# Nanobody design against shikimate kinase

The target is shikimate kinase from a Gammaproteobacteria bacterium: MNIFIVGPMGSGKSTVGKIISSELFLTFYDTDAEIESRTGASIDWIFDLEGEEGFRKRESGILGELAELNSIVLSTGGGIILSDSNRDTLSSRGTVFYLATPINVQLERTSKDKDRPLLKDGDPGKILEKLHDERVSLYEEVADYVVNTENLSSQEVASEIIKLVKNYG

The starting nanobody, numbered sequentially along the chain, is: EVQLVESGGGQVETGGSLRLSCQASGSISSIKRMAWFRQRPGKEREFVATIEFYEDYITYGSSVKGRFTISRDNAKSTVYLQMNSLKPEDTAVYYCYARQWGRTSWGQGTQVTVSS

This is the structural model for those sequences.
């Protein structure tokens, strides 16, 4: 059983994923954390040195490796779905949950995170809206389930995912 | 495998309405959600509306919310898209989508043309 969590930055993917992994006795991974661990560099620094294209190549490589594992919960970076091959990997290797999160919630959660290179330039709210418009179709396409996180705590979101996995497959 | 057949497309004037249908056949018992996507001229395919079979949870794309309504019948093999207050920017090929566990099925699409 592999549970893959996709969604925008600030949707709570890692927090939700850690709760699920603890409750179901699965191993938790986070693609951004794995990239940082293996390179010894922050996501911000990788973007500065290698650009977004370089980061996306690392992201796809890490996804391909982690998706070969079993019994994991994987929190993915918000842009992981931009690659056709990444979407194929996610779809074929696990159950995909899209955390649909309102822009205002994303904005509040990301305002305290200085390692968000895509939010460095300009108005974060407008950037998040643009990212949503560019990505929502890809999140919806790849997802087995869509979970609306509006007015739900991370525990409540995790509980809904666990219910879906146990009762509906 | 699931086969999806769209119908109900056509030409309509601005402000008009159309109702699209998508009938699913084949291995339909494992379908988790169905959706409508569209591809406007010169654009990437974009999300329009989804319905989760689990609790009939529904989500709409921002450009169609309040104007379009997705629904399904009690037989659960047909999904509809009621399109009201149509605009020229709604002109597109509309595709039915079905998601089974890790597998995606697409219809061949139906053309909707909204004239000025």
């Amino acid at each position: 059983m592999n549970i893959f969590i996709v969604g925008p930055m600030g949707s709570g993917k890692s927090t939700v994923g850690k709760i699920i992994s603890s409750e179901l006795f699965l191993t938790f991974y986070d693609t951004d954390a794995e990239i940082e661990s293996r390179t010894g560099a922050s996501i911000d620094w990788i973007f500065d040195l290698e650009g977004e294209e370089g980061f996306r190549k690392r992201e796809s490589g890490i996804l391909g490796e982690l998706a070969e594992l079993n019994s994991i919960v994987l929190s993915t970076g918000g842009g992981i779905i931009l690659s056709d091959s990444n979407r194929d990997t996610l779809s074929s290797r696990g159950t995909v949950f899209y955390l649909a999160t309102p822009i205002n919630v994303q904005l509040e959660r990301t305002s305290k995170d200085k390692d968000r290179p895509l939010l460095k330039d300009g108005d974060p709210g407008k950037i998040l809206e643009k990212l949503h418009d560019e990505r929502v179709s890809l999140y919806e396409e790849v997802a087995d389930y869509v979970v609306n996180t509006e007015n739900l705590s991370s525990q409540e979101v995790a509980s809904e995912i666990i219910k879906l996995v146990k009762n509906y497959g | 495998e699931v086969q999806l057949v769209e119908s109900g497309g056509g030409q309509v004037e601005t402000g008009g309405s159309l109702r699209l249908s998508c009938q699913a056949s084949g291995s339909i018992s494992s379908i988790k959600r169905m959706a409508w996507f569209r591809q406007r001229p010169g654009k990437e395919r974009e999300f329009v509306a989804t319905i989760e079979f689990y609790e009939d949870y529904i989500t709409y794309g921002s450009s169609v919310k309040g104007r379009f309504t997705i629904s399904r019948d009690n037989a659960k093999s047909t999904v509809y898209l009621q399109m009201n207050s149509l605009k020229p920017e709604d002109t597109a090929v509309y595709y039915c989508y079905a998601r089974q566990w890790g597998r995606t099925s697409w219809g061949q699409g139906t053309q909707v043309t909204v004239s000025s």

All structures and outcomes here come from computed predictions, and no affinity has been measured.

1. R99S, in CDR3, is predicted to weaken binding relative to the starting design. The binder's R99 forms a salt bridge with target D144, hydrogen-bonds to target S91 and the V142 backbone, and lies against A143 and D144. Serine has neither the reach nor the charge to do all this. The candidate cannot be placed reliably on the target, so the loss of those contacts is only a likely explanation.

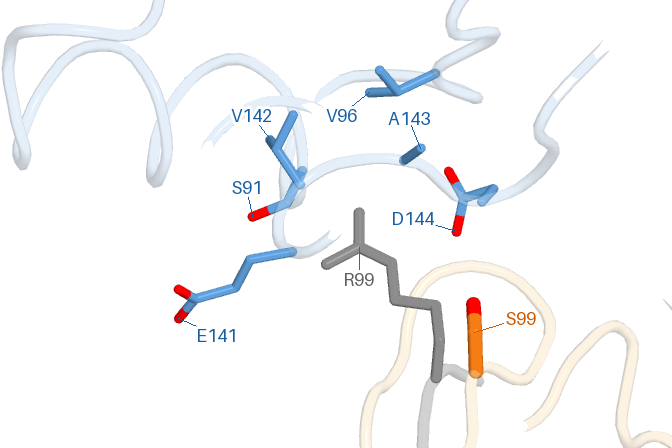
R99S near target S91, V142, A143 and D144, with the old side chain in gray, the new one in orange and target residues in blue. Dashes in these pictures mark polar contacts in a single prediction; the text follows the consensus of the predictions, so the two can differ.

2. R99I ranks worse than the starting design. Isoleucine offers more hydrophobic surface than serine, but it cannot pair with the carboxylate of target D144 or donate a side-chain hydrogen bond. Again there is no trustworthy model of the complex, and the starting design remains the current lead.

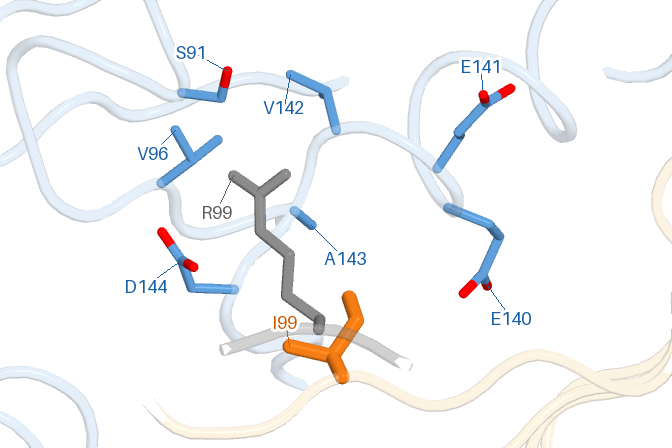
R99I with target S91, V142, A143 and D144.

3. E52Y, in CDR2, is expected to enhance affinity, and the candidate becomes the current lead. Like the glutamate, the tyrosine rests on the target strand at Y145 and V146 and hydrogen-bonds to the V146 backbone. The ring may cover this fairly hydrophobic strand better, and the mutation removes a negative charge from a binder facing an acidic surface. Other binder residues also adjust: Y54 picks up target Y145, K32 loses its bond to the target Y168 backbone, and R99 trades its bonds to target S91 and the V142 backbone for one to the S91 backbone. The improvement therefore cannot be assigned to a single contact.

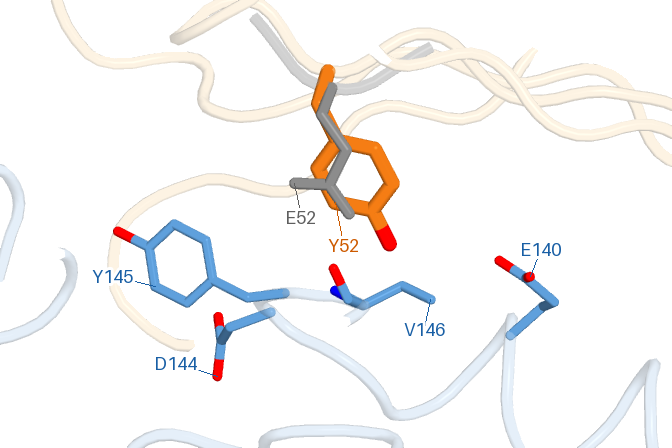
E52Y alongside target E140, D144, Y145 and V146.

4. With W101P, in CDR3, the nanobody is predicted to bind more tightly. The tryptophan touches target T95 and G169 in the starting model, but it has no persistent contact in the current lead, and the proline makes none either. The contacts do not explain the gain, although proline restricts the backbone and might steady the loop that carries the binder's R99. The mutation is carried forward with E52Y.

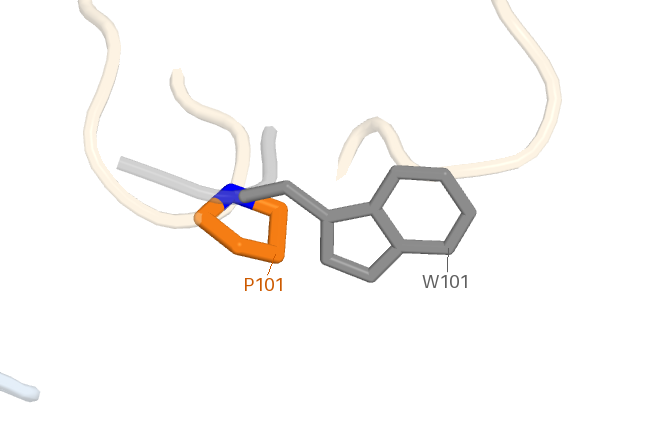
W101P, with no target residue close enough to be drawn.

5. R99L is predicted to bind far more weakly than the current lead. Leucine still touches target D144, but the salt bridge is gone, as are the packing and backbone hydrogen bond at target S91. Elsewhere on the binder, K32 takes up a salt bridge with D144 and R33 gains a bond to the target E141 backbone, while R33 loses its salt bridge with target E140 and F37 loses contact with that glutamate. The rearrangement apparently does not make up for the missing arginine.

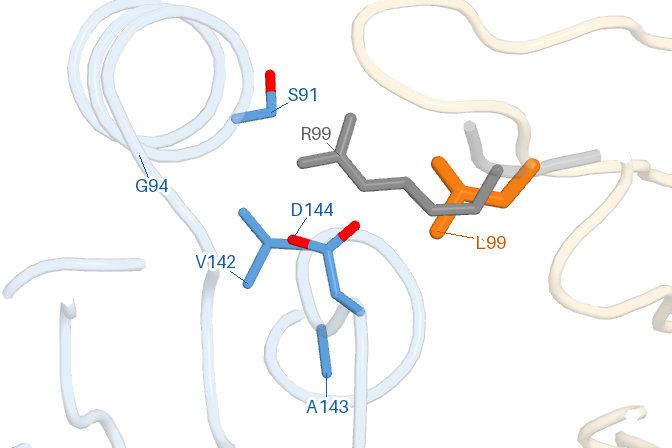
R99L beside target S91, V142, A143 and D144.

6. Y97K, at the base of CDR3, ranks far worse than the current lead. The binder's Y97 lies against E141, in a target helix, and hydrogen-bonds to its backbone. A lysine might seem a natural partner for a glutamate, but this candidate yields no dependable bound structure. The broad, rigid ring probably matters more here than an added positive charge.

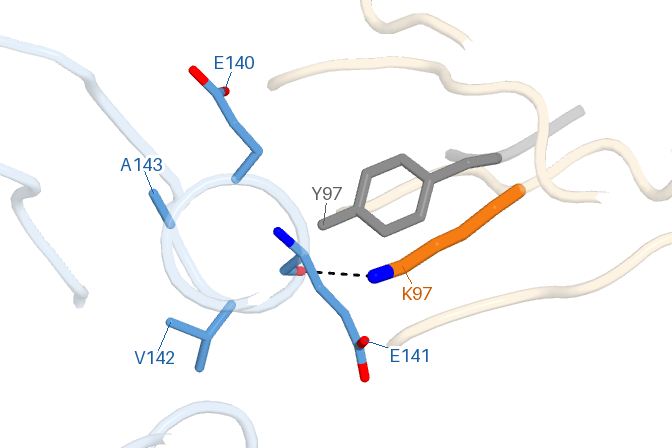
Y97K near target E140, E141, V142 and A143.

7. K32Y, in CDR1, is expected to reduce affinity sharply. In the current lead, the binder's K32 runs along target Y145 and hydrogen-bonds to the backbone of G169, the last residue of the target chain. Tyrosine removes the positive charge and puts a stiff ring where a flexible chain has been. Either change could be responsible, and the modelled complex is too uncertain to separate them.

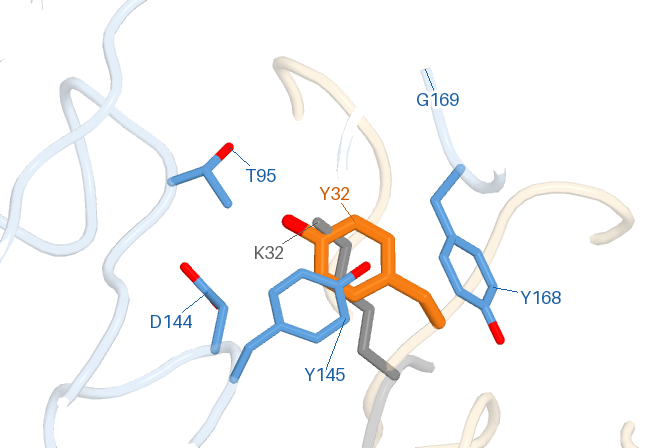
K32Y among target D144, Y145, Y168 and G169.

8. Y54F, in CDR2, is predicted to bind worse. Both rings sit on the same hydrophobic patch, formed by target Y145 on the strand and L164 and Y168 on the C-terminal helix. The only chemical difference is the hydroxyl, which has no identified hydrogen-bond partner, so the contacts leave the preference unexplained. The current lead keeps its tyrosine.

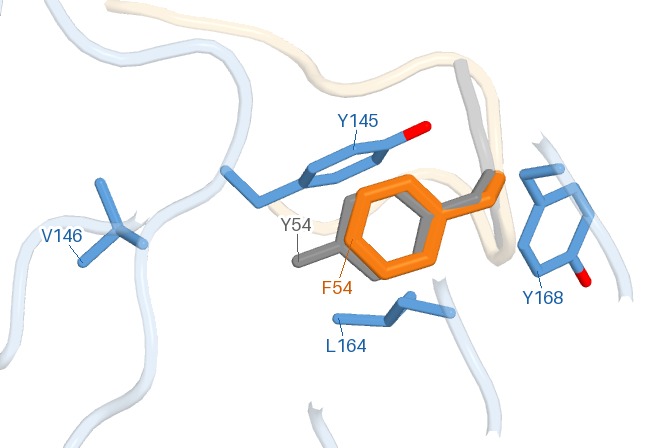
Y54F against target Y145, L164 and Y168.

9. K32T is predicted to weaken binding, and it is not kept. Threonine preserves the contact with target Y145 and forms a hydrogen bond to the D144 backbone, but loses the one to G169. A short, neutral side chain seems a poor exchange for a long, positive one in this spot, between an aspartate and the end of the target chain.

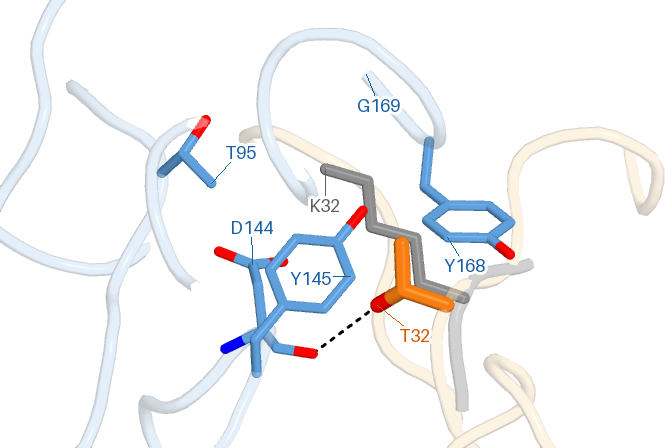
K32T with target D144, Y145, Y168 and G169.

10. For Y97R, the prediction is much weaker binding. Arginine has a flat guanidinium group and several hydrogen-bond donors, so in principle it could mimic some of what tyrosine does at target E141. As with lysine, however, no convincing binding mode emerges. This suggests that neighboring acidic residues are not enough to make a position suitable for a basic side chain.

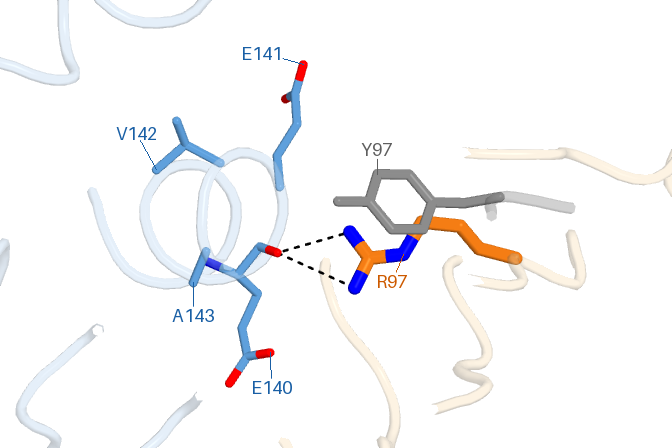
Y97R next to target E140, E141, V142 and A143.

11. K32R is expected to enhance affinity over the current lead. Arginine retains the lysine's packing on target Y145 and its hydrogen bond to the G169 backbone. It adds packing and a salt bridge with target D144, along with a hydrogen bond to Y145. The longer reach and multiple donors of the guanidinium plausibly let one side chain serve all three partners, which fits the poorer predictions for tyrosine and threonine. The current lead now carries K32R, E52Y and W101P.

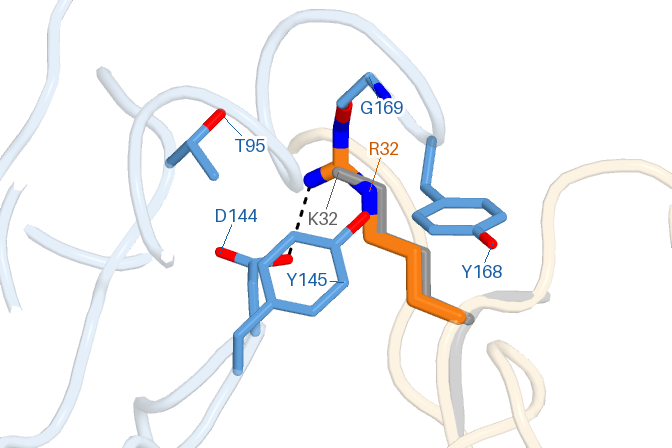
K32R among target D144, Y145, Y168 and G169.

12. Y97W ranks worse than the current lead. Tryptophan maintains the packing against target E141 but loses the hydrogen bond to its backbone, and the binder's E55 now lies near target E160, pairing two negative charges. The predicted penalty is milder than with lysine or arginine. An aromatic ring thus appears to do part of the job, with the tyrosine hydroxyl probably supplying the rest.

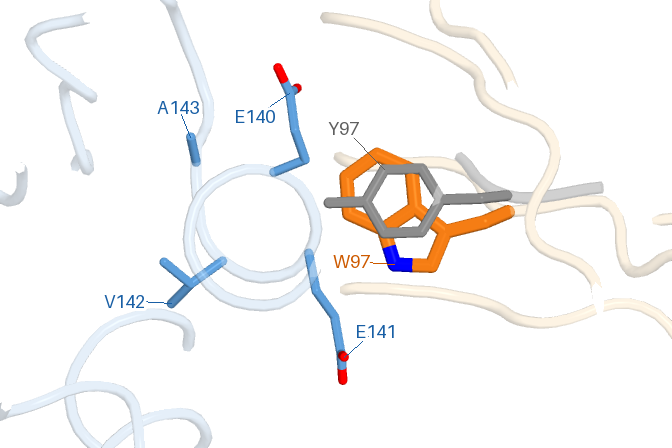
Y97W beside target E140, E141, V142 and A143.

13. Y97K, this time on the lead that contains R32, is again predicted to bind far more weakly. Here the complex can be interpreted: the lysine hydrogen-bonds to the backbones of target E140 and E141, and the binder's F37 gains a contact with target S137. The packing against E141 disappears, however, and no salt bridge replaces it. Taken with the tryptophan result, this suggests that hydrogen bonding without the ring's packing is insufficient.

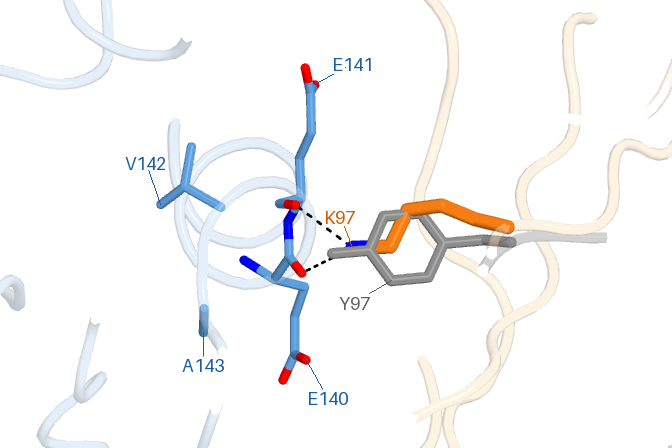
Y97K in the R32 background, with target E140, E141, V142 and A143.

14. R33F, in CDR1, is expected to reduce affinity greatly. The binder's R33 forms a salt bridge with target E140 and hydrogen-bonds to the backbones of E140 and A143, where the helix gives way to a loop. Phenylalanine can only rest against A143 and D144. The binder's Y52 gains a hydrogen bond to E140 while losing its contact with D144. The likely cost is that a charged group and two backbone sites lose a well-matched partner.

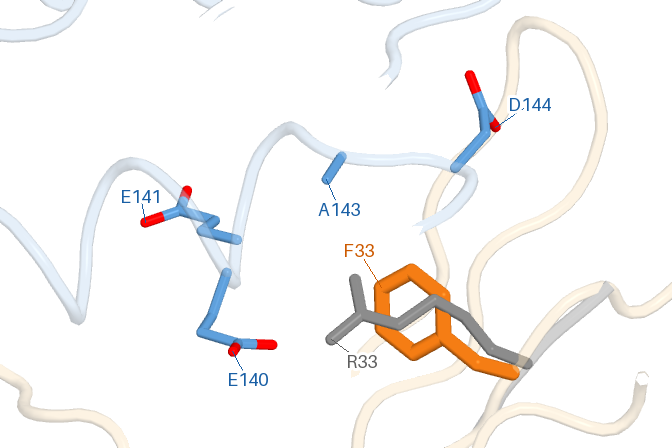
R33F near target E140, A143 and D144.

15. R33L is predicted to bind worse than the current lead. Leucine touches only target D144 and makes none of the arginine's polar bonds. The binder's Y52 and T59 both gain hydrogen bonds to target E140, although F37 loses its packing there. That partial compensation, or the smaller side chain, may be why leucine fares less badly than phenylalanine, but R33 stays.

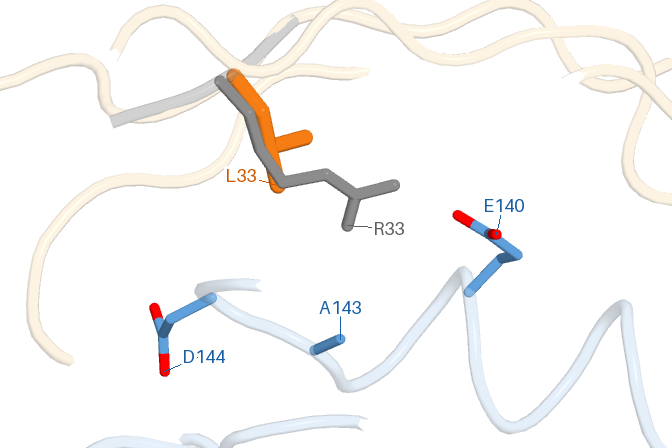
R33L with target E140, A143 and D144.

16. R99N ranks far worse than the current lead. Asparagine can hydrogen-bond to target D144, but it gives up the salt bridge, the packing on S91 and D144, and the bond to the S91 backbone. Since serine, isoleucine and leucine also rank below arginine, the position seems to need length and positive charge, which neither a neutral polar group nor a hydrophobic one provides.

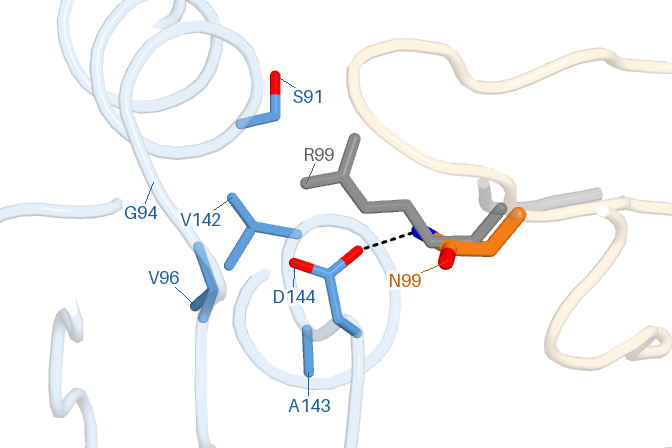
R99N beside target S91, V142, A143 and D144.

The best design combines K32R, E52Y and W101P. It is predicted to bind far better than the starting nanobody, and its interface is modelled with confidence: EVQLVESGGGQVETGGSLRLSCQASGSISSIRRMAWFRQRPGKEREFVATIYFYEDYITYGSSVKGRFTISRDNAKSTVYLQMNSLKPEDTAVYYCYARQPGRTSWGQGTQVTVSS

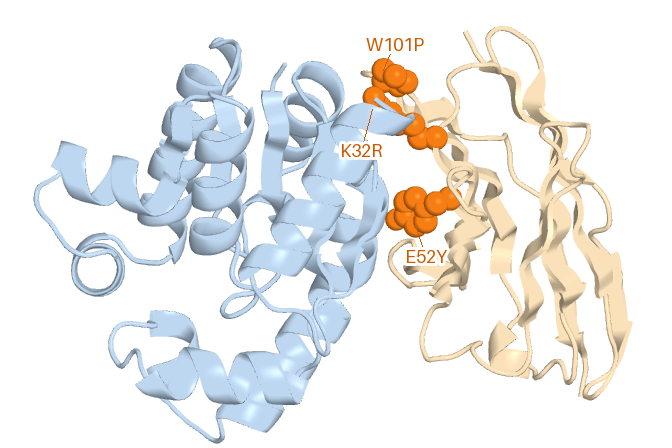
The final complex, with the target in pale blue, the binder in pale orange and the side chains that differ from the start as orange spheres.

For this target, the predictions favor three arginines facing the acidic stretch from E140 to D144. The binder's R33 pairs with target E140 and binds the nearby backbone. Its R32 and R99 both pair with target D144, with R32 also reaching Y145 and G169, and R99 reaching S91.

Tyrosines are favored around these charges: binder Y52 over target D144 to V146, Y54 on the Y145, L164 and Y168 patch, and Y97 against E141, where it supplies both packing and a backbone hydrogen bond. The binder's framework residues F37, F47 and W106 cover the target helix at S137, E140 and E141, though their importance is untested. Proline is preferred to tryptophan at binder position 101 despite making no lasting contact.

The predictions argue against neutral replacements at binder positions 32, 33 and 99, against returning to glutamate at 52, and against even conservative aromatic swaps at 54 and 97. They also disfavor lysine or arginine at 97: positive charge appears to help on this acidic surface where the side chain can actually form a salt bridge.